The target is an SGNH hydrolase-type esterase domain-containing protein from Enterococcus.

Target sequence: MICLNRYVSKNHDAENGKIVFAGSSLMEEFPLEQLFLDKEIIVYNRGISGATSKDYLEIFDRLILSIQPVHLLINIGSNDLADECFEDSHLLDSYRQIFSKLKKSLPQCAVTFIKFYPVNTGIMQDVSKKQGEQWLLQASKYRINSRVIEASEKISKLADSNGYETIEVNNLLIDETKQLDALNTKDGIHLTEAAYRKIFPLIYQHVDLVRKVNKEASDGKK

Starting minibinder sequence: MNAAYEGMLEFARENGLTVLKAKVKITAEQVEIKARVRDPAGEEMTWRFINRFADGDGVDIRRL

A model of the two together, with the target as the first chain:
Amino acid sequence: MICLNRYVSKNHDAENGKIVFAGSSLMEEFPLEQLFLDKEIIVYNRGISGATSKDYLEIFDRLILSIQPVHLLINIGSNDLADECFEDSHLLDSYRQIFSKLKKSLPQCAVTFIKFYPVNTGIMQDVSKKQGEQWLLQASKYRINSRVIEASEKISKLADSNGYETIEVNNLLIDETKQLDALNTKDGIHLTEAAYRKIFPLIYQHVDLVRKVNKEASDGKK
Amino acid sequence: MNAAYEGMLEFARENGLTVLKAKVKITAEQVEIKARVRDPAGEEMTWRFINRFADGDGVDIRRL
Repeated sequence: MICLNRYVSKNHDAENGKIVFAGSSLMEEFPLEQLFLDKEIIVYNRGISGATSKDYLEIFDRLILSIQPVHLLINIGSNDLADECFEDSHLLDSYRQIFSKLKKSLPQCAVTFIKFYPVNTGIMQDVSKKQGEQWLLQASKYRINSRVIEASEKISKLADSNGYETIEVNNLLIDETKQLDALNTKDGIHLTEAAYRKIFPLIYQHVDLVRKVNKEASDGKK
Repeated sequence: MNAAYEGMLEFARENGLTVLKAKVKITAEQVEIKARVRDPAGEEMTWRFINRFADGDGVDIRRL
């Protein structure tokens, strides 16, 4: 059970109009606040370990909208994919509602979907056997790269139809077999710190470019 | 800085274009910027600027 109120309390000291990152454990474990601080940019990490897209939708107003981000980067939904009862339509419905809320409440907010990271089902299975982690064995049945890619493509099309952005960093993370590289993960799902530092430059460049092109467009409308 | 963005700015300056809005796509291989612009006659159009990282600073410019 996820204690969602703990995450909302982080907003007590948050400033409006900043960059916010939304997701699950893969987002929460990303050292984005420190990495962007090194670039002299304040961002807020609102990743919630264990959260599904439905969990995130239920808290979205209090966690995200209340701090009025200028740019939201989101990739919630990886935990949905690990569920035996997963249906693409439920994940897409959560994203439709999140995007609808953003359009209604924050029409000037830039929105970026970060495509889901690859997995390594062989490593998931090996770690399950070695460490007795039955949740990894179960997840390896459903959270496989073909489904991860398909889900990312569907959400990307939805984002595009709403005028939102998409980024994909996955070719930095995969091995020659298109699985998450063993050097980039300890369990076949979660990224190492080195892997996060490898993908961060693309995330930073995207954030920086969105800010610059939006400023350029704003200046041109005079 | 990013070559696709600098290429967009230079192209807009050289052609008297005003940038109205733009979308930025990034993958591990490239940066793509699609810019909606207005020319001096007031006509709106969309241009695509792609920098493929393997091409160094090269920018592929295409009207959509």

All structures and effects on binding described here are presumably reasonable estimates from structure prediction, and none has been measured.

The first round makes the edit L9Y in the binder's first helix, where Leu9 packs against the target's Glu216. Taken on its own, L9Y appears to disfavor binding strongly, so Leu9 stays. The variant has no reliably predicted placement on the target. A rigid aromatic ring may fit poorly where a branched aliphatic side chain lies against the target's helix.

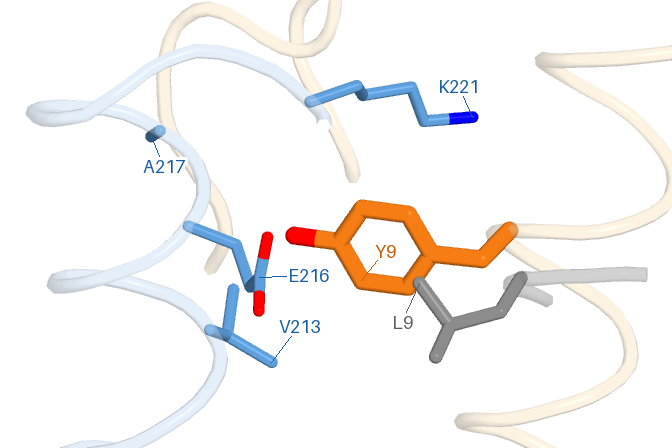
L9Y beside the target's Val213, Glu216 and Ala217, with the old side chain in gray, the new one in orange and target residues in blue. Dashes in these pictures mark polar contacts in a single prediction; the description keeps to bonds found in a majority of the models.

Next is R62K, in the binder's fourth strand, where Arg62 makes no lasting contact with the target. Introducing R62K is predicted to leave binding essentially intact, and the edit is not carried forward. Lys62 also stays clear of the target, so exchanging one positive side chain for another probably matters little here.

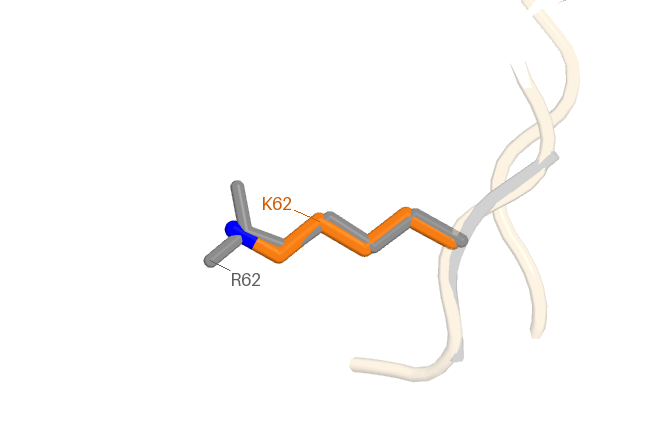
R62K, with no target residue near enough to be drawn.

E29L alters a binder loop in which Glu29 touches the target's Asn171 and hydrogen bonds to it. With E29L in place, the binder is predicted to fall far short of the best design so far, and Glu29 is retained. No convincing complex emerges. A leucine side chain cannot hydrogen bond to the asparagine amide, which is a plausible cause.

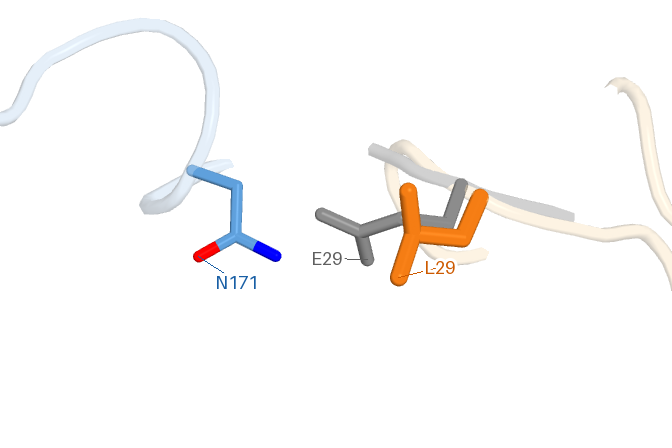
E29L next to the target's Asn171.

K23V lies in the binder's first strand, where Lys23 forms a salt bridge with the target's Asp160 and rests against its Glu165. For the K23V variant, we'd expect much stronger binding, and it becomes the best design so far. Val23 still touches Glu165, while the binder's Lys25 takes over the salt bridge to Asp160 and its Ile26 gains a backbone hydrogen bond with the target's Thr166. Valine favors the extended conformation, so it may steady this strand and help it pair with the target's strand, with no net loss of the charge interaction.

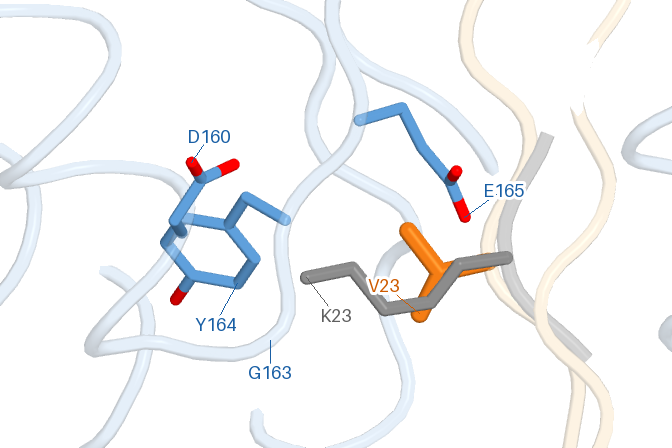
K23V among the target's Asp160, Gly163, Tyr164 and Glu165.

Working now from the K23V design, the next round tries V24R. The binder's Val24 sits against the target's His206, Leu209, Val210 and Val213, and its backbone hydrogen bonds to the target's Glu165. By itself, V24R appears highly unfavorable for binding and is dropped. The prediction cannot settle on a bound arrangement, probably because a long, charged side chain is hard to accommodate in this largely nonpolar recess.

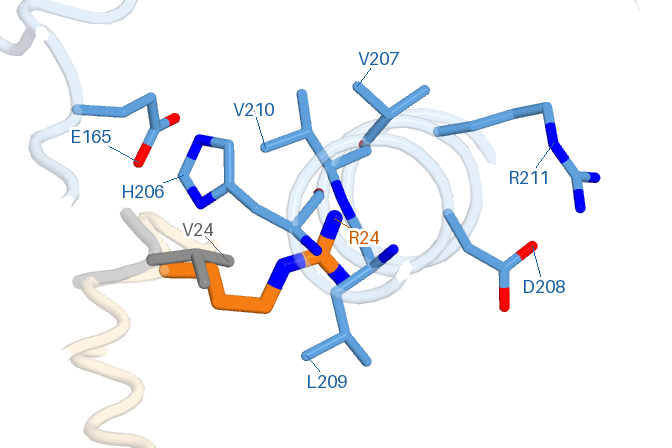
The V24R variant overlaid on the earlier design's pose, with the target's Glu165, His206, Leu209 and Val210 among the residues drawn.

Y5D takes us back to the binder's first helix, where Tyr5 lies across the target's Leu209, Lys212 and Val213. Introducing Y5D is predicted to lower binding sharply, so the tyrosine remains. The variant's position on the target is uncertain. Aspartate could in principle pair with Lys212, but it is short and charged, and would likely leave the neighboring hydrophobic surface uncovered.

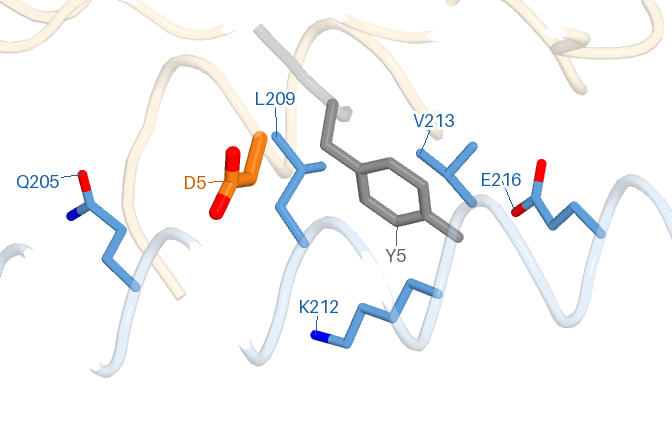
Y5D facing the target's Leu209, Lys212 and Val213.

V24A shortens the binder side chain that sits among the target's His206, Leu209, Val210 and Val213. With V24A in place, the binder is expected to perform far below the best design so far, and the edit is discarded. Again there is no dependable model of the complex. Alanine probably leaves the recess underfilled, and it is a poorer strand former than valine.

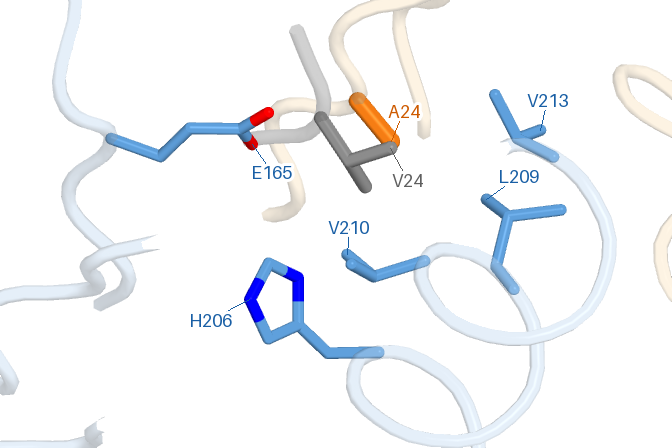
V24A surrounded by the target's Glu165, His206, Leu209, Val210 and Val213.

T18N comes early in the binder's first strand, where Thr18 rests on the target's Gly220. For this variant, we'd expect binding on par with the best design so far, which stays unchanged. Asn18 only grazes Gly220, suggesting that this peripheral contact contributes little.

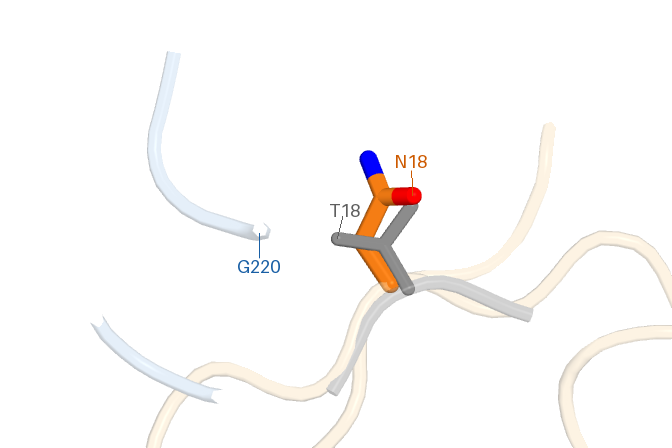
T18N near the target's Gly220.

Farther along that strand, A22N replaces an alanine that packs against the target's Val213. Taken alone, A22N appears to weaken binding greatly, and Ala22 is kept. The model finds no trustworthy way to dock the variant. The methyl group may occupy a tight space against the target's helix, with little room for a larger, polar amide.

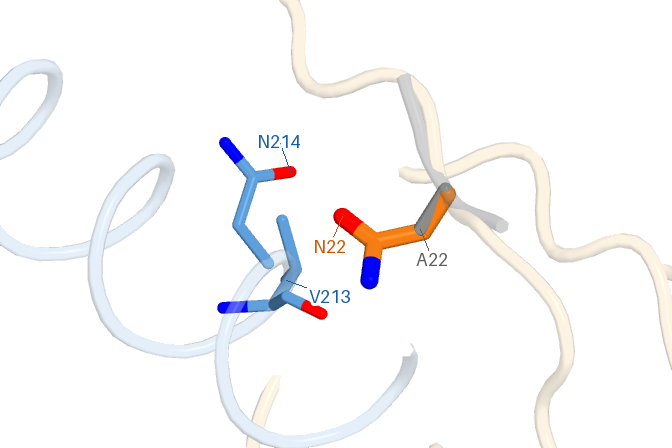
The A22N variant laid onto the earlier design's pose, beside the target's Val213 and Asn214.

M1E changes the binder's first residue, a methionine that leans on the target's Lys212. Introducing M1E is predicted to reduce binding severely, so Met1 stays. No well-defined complex results. A glutamate near a lysine looks reasonable on paper, and the contacts do not explain so large a loss.

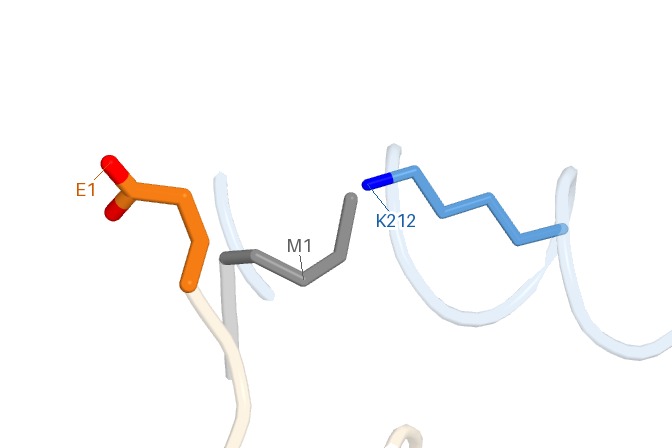
M1E next to the target's Lys212.

V24L adds one carbon to the binder's valine in the recess lined by the target's His206, Leu209, Val210 and Val213. With V24L in place, the binder is predicted to underperform the best design so far by a wide margin, and valine is retained. Leu24 keeps Leu209 and Val213 but loses His206 and Val210. It gains contact with the target's Glu165 and a backbone hydrogen bond with Thr166, and the binder's Val23 and Thr27 now reach the target's Gly163 and Glu168, respectively. However, the binder's Phe53 comes away from the target's Leu202. Leucine seems to seat differently and shift the interface. Together with the arginine and alanine results, this suggests that the site selects for valine's size and shape as well as its hydrophobicity.

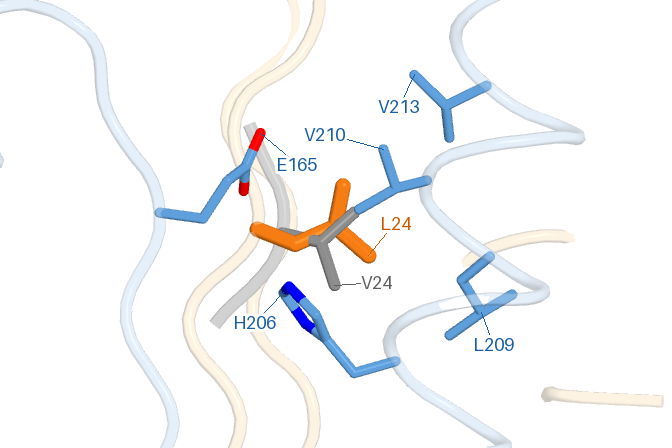
V24L among the target's Glu165, His206, Leu209, Val210 and Val213.

Y5W puts a larger aromatic group where the binder's Tyr5 covers the target's Leu209, Lys212 and Val213. For the Y5W variant, we'd expect much weaker binding, and it is set aside. Its placement on the target is unresolved. Since aspartate also fares badly, the site probably favors a ring of tyrosine's dimensions, with the indole too bulky to lie in the same way.

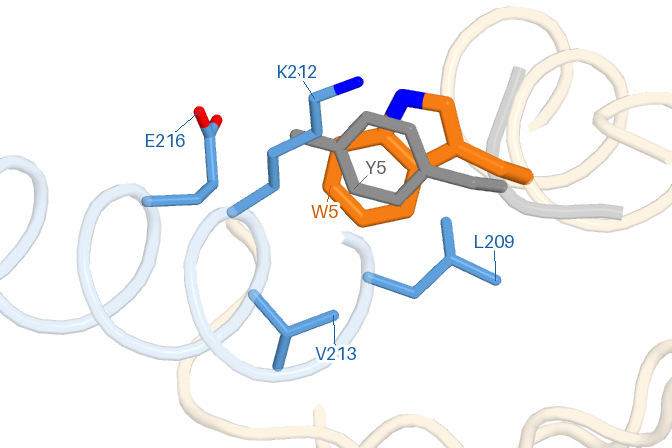
Y5W against the target's Leu209, Lys212, Val213 and Glu216.

N2L falls just ahead of the binder's first helix, where Asn2 now touches the target's Leu209. On its own, N2L appears to be very detrimental to binding, so Asn2 remains. The prediction gives no credible bound structure, even though leucine might seem a natural partner for Leu209. The contacts offer no explanation, although asparagine often caps the start of a helix, which a leucine side chain cannot do.

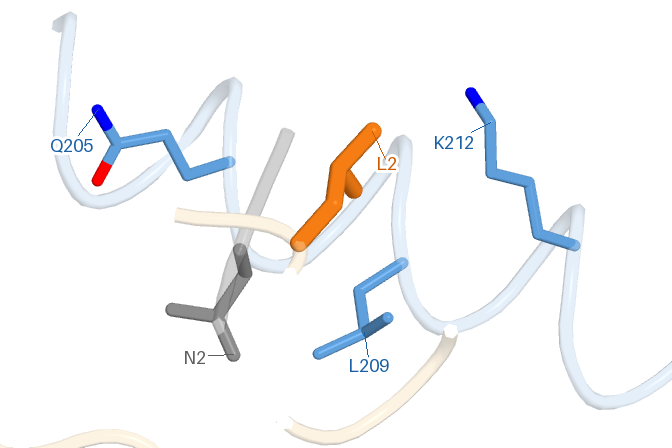
N2L near the target's Gln205, Leu209 and Lys212.

F53L is in a binder loop, where Phe53 packs against the target's Leu202. Introducing F53L is predicted to lower binding considerably, and the edit is not kept. Leu53 makes no persistent contact with the target. The binder's Ala28 also loses its backbone hydrogen bond with the target's Glu168 and its contact with Asn171, while Met1 leaves the target's Lys212. The phenyl ring may supply the reach needed to hold this end of the strand pairing in place.

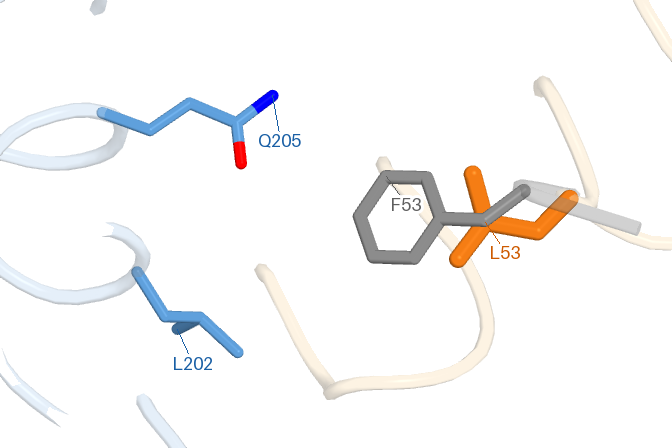
F53L by the target's Leu202 and Gln205.

A22I places a branched hydrophobic residue where the binder's Ala22 meets the target's Val213. With A22I in place, the binder is expected to lag far behind the best design so far, so alanine stays. This variant cannot be positioned with any certainty. Polar asparagine and nonpolar isoleucine both do poorly, which points to lack of space as the likely shared problem.

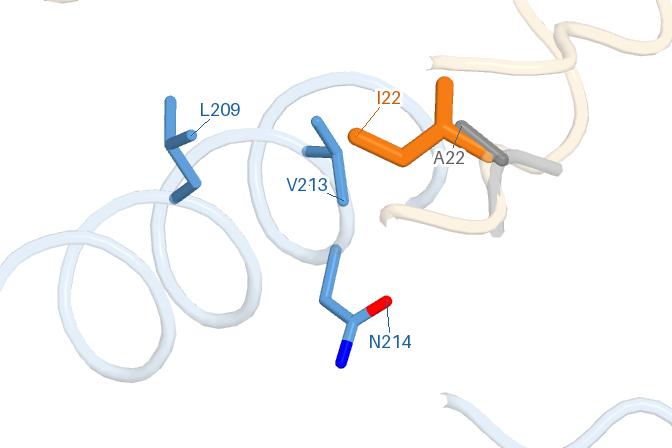
The A22I variant superimposed on the earlier design's pose, with the target's Leu209, Val213 and Asn214.

L9H revisits the binder's Leu9, which lies against the target's Glu216. For the L9H variant, we'd expect far weaker binding, and Leu9 is retained. His9 does form a hydrogen bond with Glu216, but it replaces the leucine's packing. An exposed hydrogen bond competes with water and may be worth little. As with tyrosine, a ring with a polar group seems a poor substitute for the aliphatic side chain.

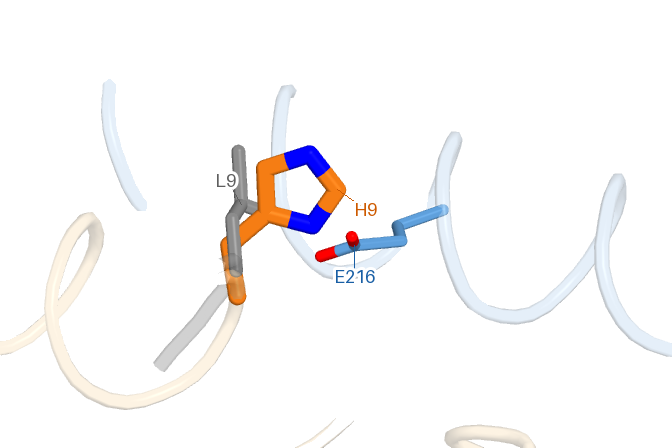
L9H beside the target's Glu216.

I26M is in the binder's first strand, where Ile26 makes backbone hydrogen bonds with the target's Thr166 and Glu168 and packs against its Leu202, Gln205 and His206. Taken on its own, I26M appears to favor binding, and it joins K23V in the best design so far. Met26 preserves all these interactions and also reaches the target's Ile167, probably because its longer, flexible side chain fills the space between the target's strand and helix more fully. Nearby, the binder's Lys21 gains a hydrogen bond to the backbone of the target's Gly163, and Val23 now touches that glycine. The binder's Val24 trades its hydrogen bond to the target's Glu165 for packing, while Met1 and Ala28 lose contact with the target's Lys212 and Asn171, respectively.

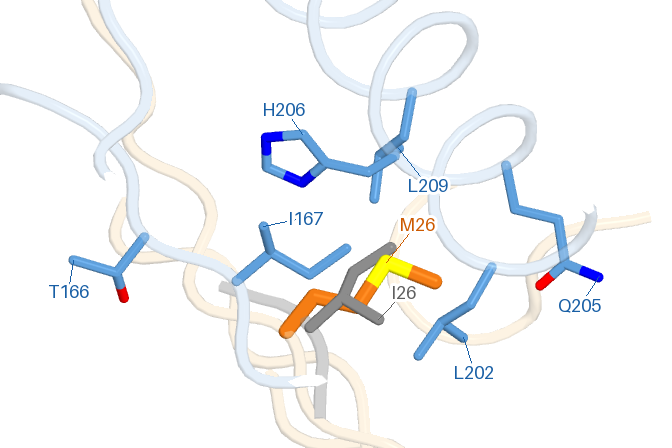
I26M among the target's Thr166, Ile167, Leu202, Gln205, His206 and Leu209.

The best design overall carries K23V and I26M. It has a confidently modelled interface and is predicted to bind far better than the starting design.

Final sequence: MNAAYEGMLEFARENGLTVLKAVVKMTAEQVEIKARVRDPAGEEMTWRFINRFADGDGVDIRRL

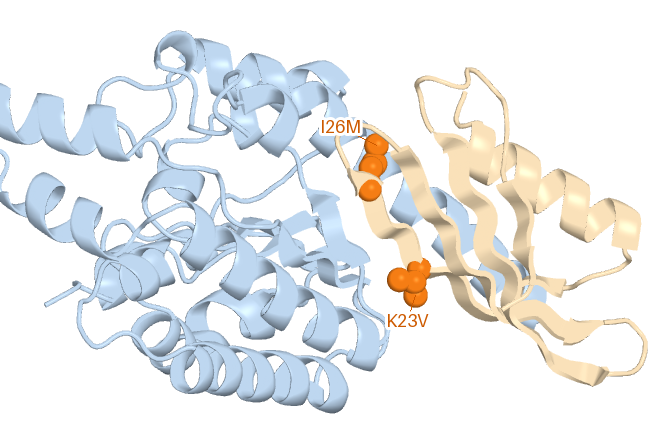
The final complex, with the target in pale blue, the binder in pale orange and the side chains that differ from the start as orange spheres.

For this target, the predictions favor a binder strand that pairs through its backbone with the target's Thr166 and Glu168 while packing against the helical surface from Leu202 to Ala217. Along that binder strand, they favor a small alanine at 22, a strand-forming valine at 23, a closely fitting valine at 24 and a flexible, hydrophobic methionine at 26. The binder's Lys25 supplies the positive charge for the target's Asp160, and Glu29 provides a hydrogen-bonding partner for the target's Asn171. The binder's helix does best with tyrosine at 5, covering the target's Leu209 and Val213, and leucine at 9, against its Glu216, while Phe53 appears to support the far end of the interface.

The predictions argue against enlarging the binder's Ala22, changing the size of Val24 or Tyr5, shrinking Phe53, putting a polar ring at 9 or removing the polar group at 29. Met1 and Asn2 also seem best left alone, for less obvious reasons, whereas positions 18 and 62 tolerate the modest substitutions tried there.